# Side-chain swaps in a minibinder against holo-[acyl-carrier-protein] synthase

The target is holo-[acyl-carrier-protein] synthase from a Clostridiales bacterium: MRVGIDAVEIERIEKLYKKEGHNFLNRVFTKKEKEILIELEKVNSKQLYSKIAGKYAVKEAVYKALGDGIPYNRIETLNYNDGKPYVKIYSNDNIEIDKYDINVSITHDKVSAIAIVIIEERG

The starting minibinder has 67 residues: MRTLAESLLELFERHGRGRGPAESLRALARRAARSPTARIVVRARSPREAELAEGFRQLVEEARREQ

The site centers on target strands bearing the nonpolar V3, I5, I114, I116 and I118, with charged residues such as D6, K64, D109 and E120 around them. All structures and binding outcomes here are computed, not measured. Each mutant is made from the parent, the best design so far, and compared with it. Swaps carry forward only when a mutant becomes the parent.

## H15S and V42S

The binder's H15, in helix 1, rests against target H108 and D109, and its loop residue V42 against target V3 and I5. Would H15S with V42S be a step backward?

No, the prediction is more like standing still. S15 hydrogen-bonds to the target's H108 backbone, while S42 only grazes target V3. The new bond may offset the lost packing.

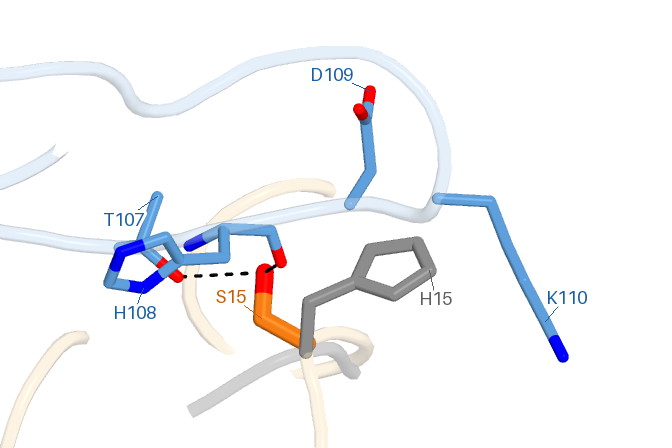
H15S near target H108 and D109, with the old side chain gray, the new one orange and target residues blue. Throughout, dashed lines are the polar contacts of just the one model drawn; some don't hold up in repeat predictions, and the text doesn't count them.

## V41G and R45S

The binder's strand residue V41 pairs backbones with target V3, and its loop residue R45 lies against the like-charged target K64. Is it true that V41G with R45S would leave binding unaffected?

Yes, predicted binding is essentially unaffected. Both new residues nearly lose touch with those partners. Relief of charge repulsion may balance the lost pairing.

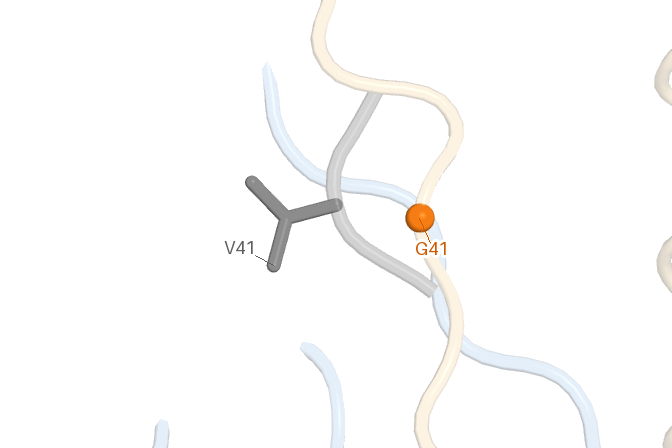
V41G, with no target residue close enough to draw.

## A32R and R48I

In binder helix 2, A32 touches target M1; in helix 3, R48 forms a salt bridge with target D109. Would A32R with R48I make the binder better?

Probably not; it looks far worse, and no reliable pose is predicted. Arginine may crowd the space that alanine fits, and isoleucine cannot keep the salt bridge.

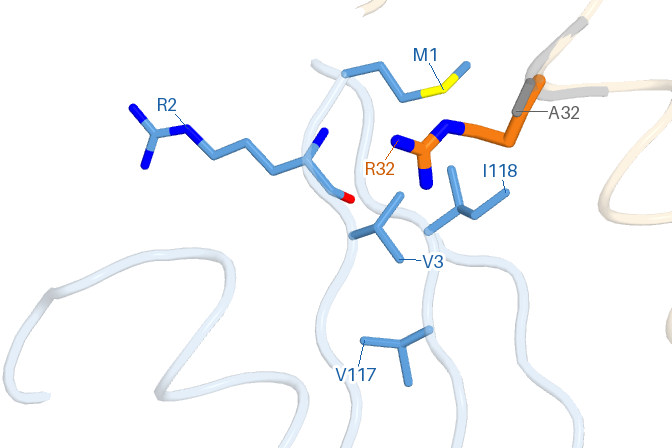
A32R laid onto the parent's pose, near target M1, V3 and I118.

## V41Y and V42S

Binder V41 bonds to the backbone of target V3, while binder V42 covers target V3 and I5. Does V41Y with V42S weaken or strengthen binding?

It weakens predicted binding. The binder's placement becomes uncertain, so contacts cannot explain the loss or assign it to either swap.

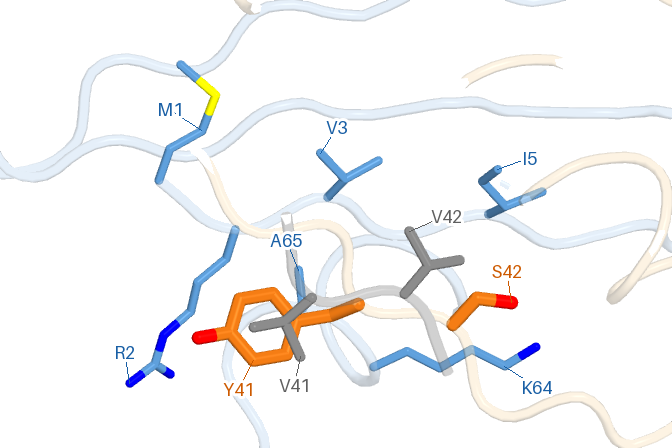
V41Y and V42S laid onto the parent's pose, near target V3, I5 and K64.

## H15F, R31N and R39Q

Binder H15 meets target H108 and D109. R31, in binder helix 2, forms salt bridges with target D101 and E120, and the binder's strand residue R39 brushes target M1. Would H15F, R31N and R39Q together be a step backward?

Yes, modelled binding worsens. F15 keeps the same partners and Q39 stays peripheral, but N31 loses the salt bridges, plausibly the main cost.

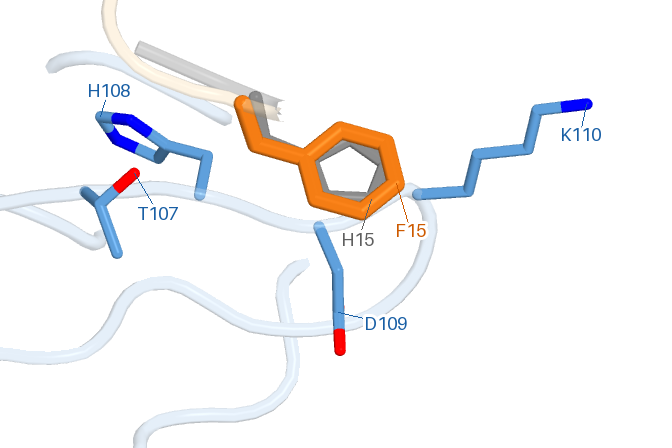
H15F beside target T107, H108 and D109.

## F12L and L28V

F12, in binder helix 1, covers target S105, I106, T107, I114 and I116. L28, in binder helix 2, covers target N103 through S105, I116 and I118. Is it true that F12L with L28V would leave binding unaffected?

No, binding is predicted to drop sharply, and no dependable pose emerges. Both side chains shrink, which probably leaves the target's strands poorly covered.

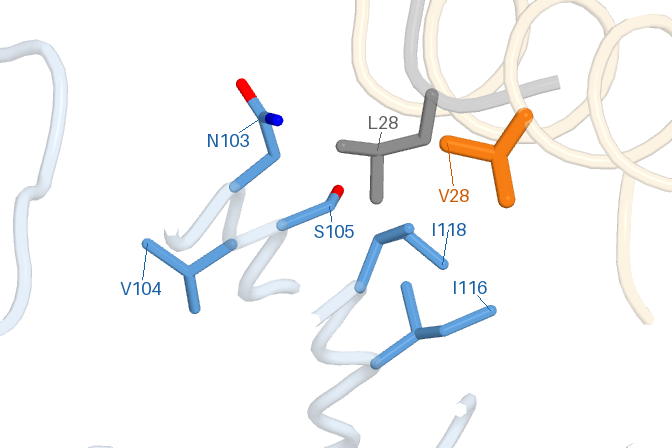
L28V near target N103, S105, I116 and I118.

## R17E, T37N and A38V

The binder's loop residue R17 skims target Q47. On the binder's strand, T37 has no lasting contact and A38 touches target M1. Would R17E, T37N and A38V make the binder better?

Probably, yes, and by a large predicted margin. This mutant becomes the parent. E17 forms a salt bridge with target K51, hydrogen-bonds to N79 and pairs backbones with I106. Binder N37 still lacks a steady partner, and V38 stays on target M1. Anchoring the loop likely helps, though no swap is tested alone.

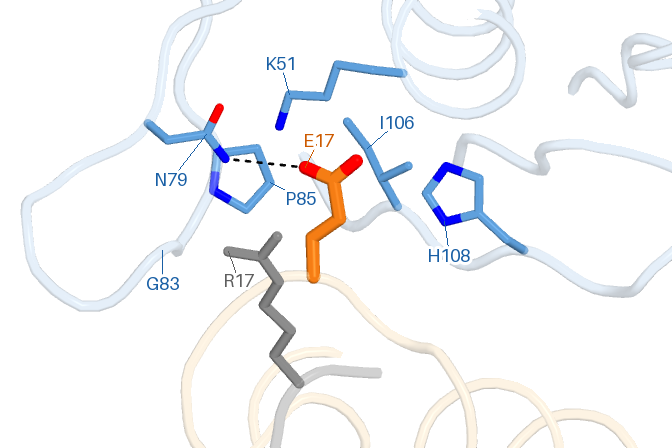
R17E near target K51, N79 and I106, with the old binder laid onto the new pose.

## L8H and E49G

L8, in binder helix 1, grazes target I116. E49, in binder helix 3, sits near target D6, bonds to the A7 backbone and forms a salt bridge with K64. Does L8H with E49G weaken or strengthen binding?

It greatly weakens computed binding, leaving no trustworthy pose. Glycine cannot make those side-chain bonds and may loosen the helix, while histidine may suit its nonpolar surroundings poorly.

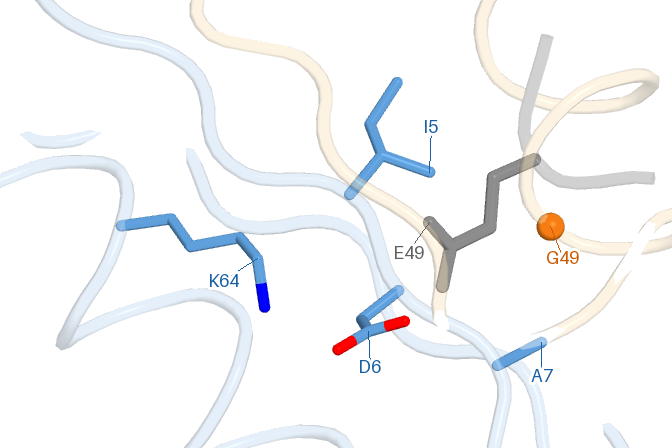
E49G near target D6, A7 and K64.

## S35Y and F56I

The binder's loop residue S35 brushes target M1, and its F56, in helix 3, rests on target V3 and I116. Would S35Y with F56I be a step backward?

Yes, predicted binding worsens greatly. Y35 gains packing and a hydrogen bond with target E120, while I56 trades target V3 for I5 and keeps I116. Losing the broad aromatic ring may outweigh those gains.

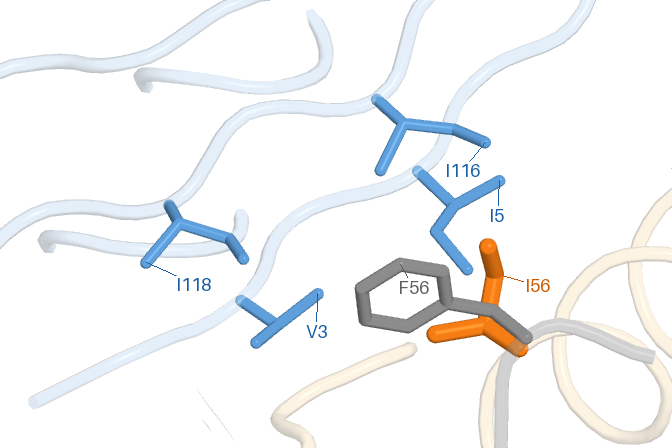
F56I among target V3, I5, I116 and I118.

## E17S and V41A

Binder E17 engages target K51, N79, I106 and H108, while binder V41 now only skims target V3. Is it true that E17S with V41A would leave binding unaffected?

No, binding is expected to drop. A41 pairs backbones with target V3 and I5, but S17 holds no lasting contact, and binder L11 and H15 lose their bonds to target T107. Serine may be too short to anchor the loop.

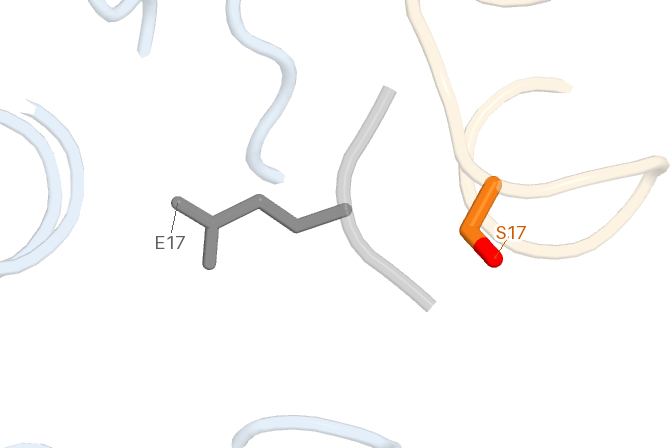
E17S, with the old binder laid onto the new pose and no target residue close enough to draw.

## E17Q and V42T

Binder E17 pairs its charge with target K51 and bonds to N79 and I106; binder V42 lies on target V3 and I5. Would E17Q with V42T make the binder better?

Probably, yes: predicted binding improves, and both swaps carry forward. Q17 gives up the salt bridge, keeps the other bonds and adds packing against target P85. T42 makes only light contact. The charge thus appears dispensable, and reach and hydrogen bonding may matter more.

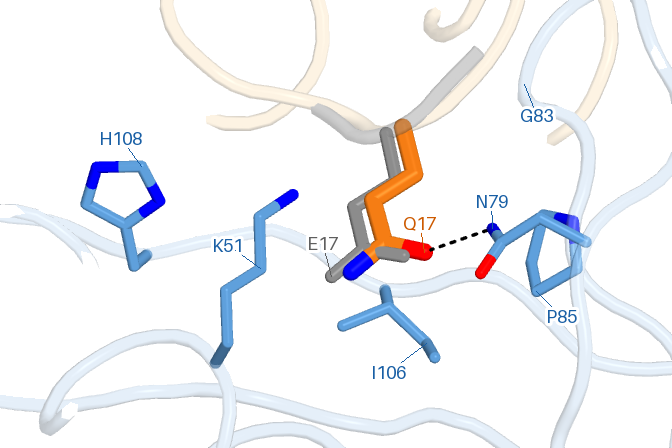
E17Q near target K51, N79, P85 and I106.

## L28R and R43Q

Binder L28 sits against target N103, I116 and I118. The binder's loop residue R43 forms a salt bridge with target D6, near the positive R12 and K64. Does L28R with R43Q weaken or strengthen binding?

It weakens modelled binding. R28 reaches the target's V104 backbone but leaves I116, and Q43 loses the salt bridge. Either the missing bridge or a charge on a nonpolar patch could be responsible.

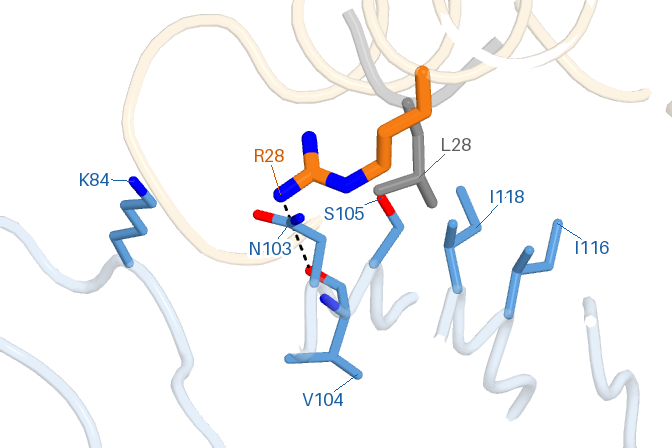
L28R near target N103, V104, I116 and I118.

## V41Y and R48K

In this parent, V41 pairs backbones with target V3 and I5 and touches K64, while binder R48 bridges to target D109. Would V41Y with R48K be a step backward?

No, it is a predicted step forward, giving a new parent. Y41 keeps the pairing and spreads over target R2, K64 and A65. K48 keeps the bridge and adds target A7. Either gain in packing may help, and the earlier loss with V41Y and V42S suggests that context matters.

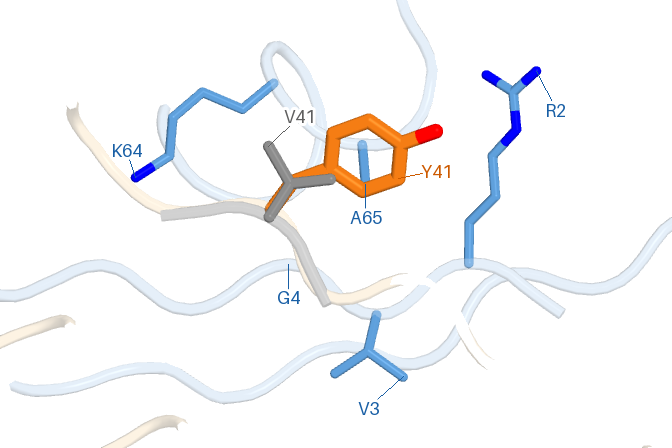
V41Y beside target R2, V3, K64 and A65.

## Q17S and Y41F

Binder Q17 holds target N79, P85 and I106, and binder Y41 lies across target R2, K64 and A65. Is it true that Q17S with Y41F would leave binding unaffected?

No, computed binding falls steeply. F41 keeps the tyrosine's contacts, but S17 disengages and binder G18 loses its backbone bond to target G83. As with the previous serine here, a released loop is the likelier cause.

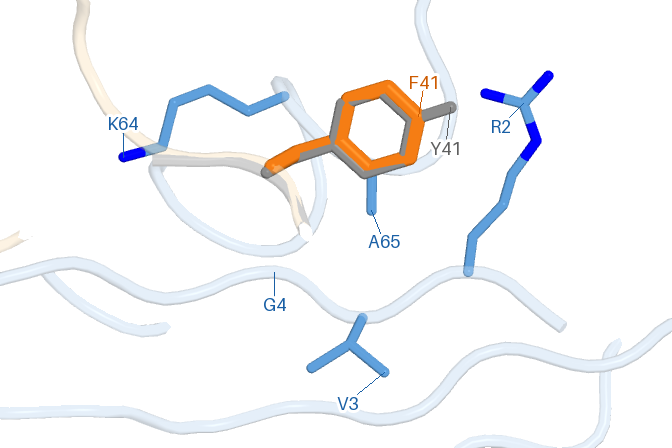
Y41F beside target R2, K64 and A65.

## L28M and R39L

Binder L28 covers target N103 through S105 and I118, and binder R39 pairs backbones with target M1 and V3. Would L28M with R39L make the binder better?

Probably not; predicted binding looks unchanged, so the parent stays. M28 covers the same patch plus target I116 and V117, and L39 keeps the pairing. Methionine seems an adequate nonpolar substitute, and position 39 appears to work through its backbone.

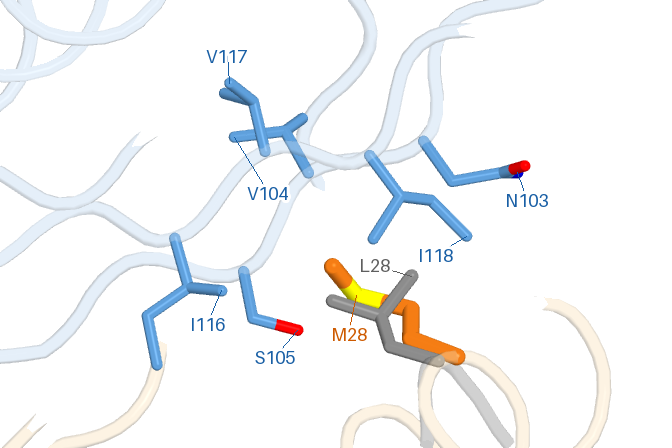
L28M near target N103, I116, V117 and I118.

## Q17M and S35Q

Binder Q17 bonds to target N79 and I106 and leans on P85, while binder S35 touches target M1. Does Q17M with S35Q weaken or strengthen binding?

It weakens predicted binding severely. Q35 still meets target M1. M17 keeps the backbone bond to target I106 and touches H108, but loses N79 and P85, suggesting that length without a polar tip is insufficient.

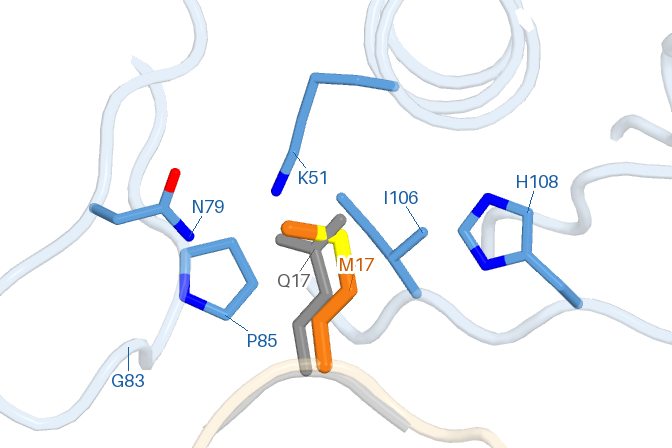
Q17M near target N79, P85, I106 and H108.

## S35E and F56D

Binder S35 rests on target M1, and binder F56 on target V3 and I116. Would S35E with F56D be a step backward?

Yes, modelled binding is far worse, with no credible pose. Aspartate probably pays heavily for shedding water against a nonpolar surface, although the glutamate may contribute too.

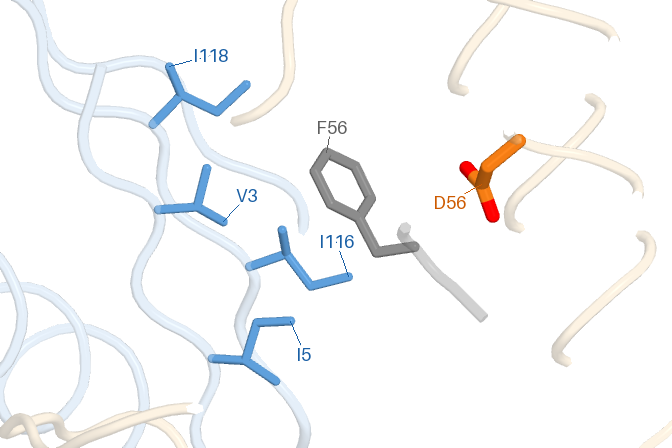
F56D laid onto the parent's pose, near target V3, I5 and I116.

## E49R and L52M

In binder helix 3, E49 bridges to target K64 and bonds to the A7 backbone beside the like-charged D6, while L52 covers target I5 and I114. Is it true that E49R with L52M would leave binding unaffected?

No, a large drop is predicted. R49 trades the bridge to target K64 for one to D6, and M52 keeps the leucine's partners. The contacts do not readily explain so large a loss.

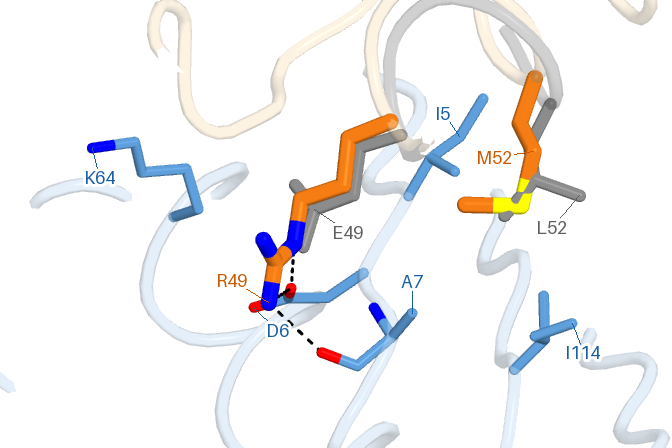
E49R and L52M near target I5, D6, K64 and I114.

## R19E, I40T and Y41R

The binder's loop residue R19 pairs backbones with target D82. On the binder's strand, I40 covers target V3 and I5, and Y41 covers target R2, K64 and A65. Would R19E, I40T and Y41R make the binder better?

Probably not; the prediction is far worse. E19 keeps its pairing but puts like charge beside target D82, and T40 loses most of the packing. R41 brings positive charge near target R2 and loses the backbone bond to I5. All three could contribute.

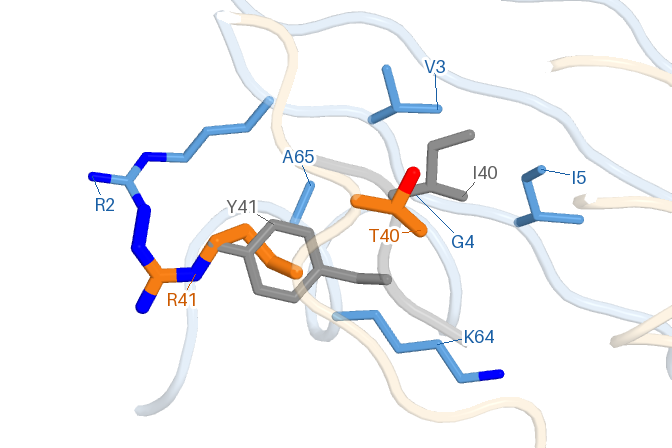
Y41R and I40T near target R2, V3, I5 and A65.

## What this target wants from a binder

The best design comes from the V41Y and R48K mutant. It differs from the start by R17Q, T37N, A38V, V41Y, V42T and R48K, and is predicted to bind far better, with a confidently modelled interface.

Its sequence is: MRTLAESLLELFERHGQGRGPAESLRALARRAARSPNVRIYTRARSPKEAELAEGFRQLVEEARREQ

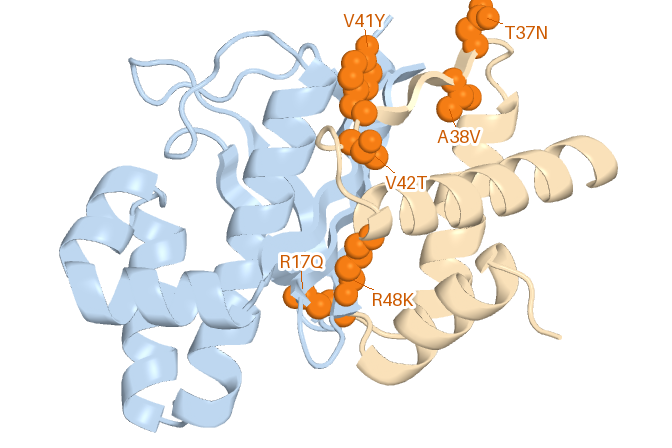
The final complex, with the target pale blue, the binder pale orange and side chains that differ from the start as orange spheres.

The predictions favor a binder strand, positions 37 to 41, that pairs backbones with target M1, V3 and I5, with tyrosine at 41 reaching target R2, K64 and A65. They favor substantial nonpolar side chains over the target's strands: phenylalanine at binder positions 12 and 56, leucine or methionine at 28, isoleucine at 40 and leucine at 52.

Around that core, they favor a long polar residue at binder position 17, glutamine or glutamate, that hydrogen-bonds to target N79 while its backbone pairs with I106. The favored salt bridges join binder R31 to target D101 and E120, R43 to target D6, K48 or R48 to target D109, and E49 to target K64.

The predictions argue against serine or methionine at binder position 17, smaller or charged residues in the core, removing those salt bridges, and adding like charges beside target R2 or D82. Because every mutant combines swaps, each of these preferences remains an inference.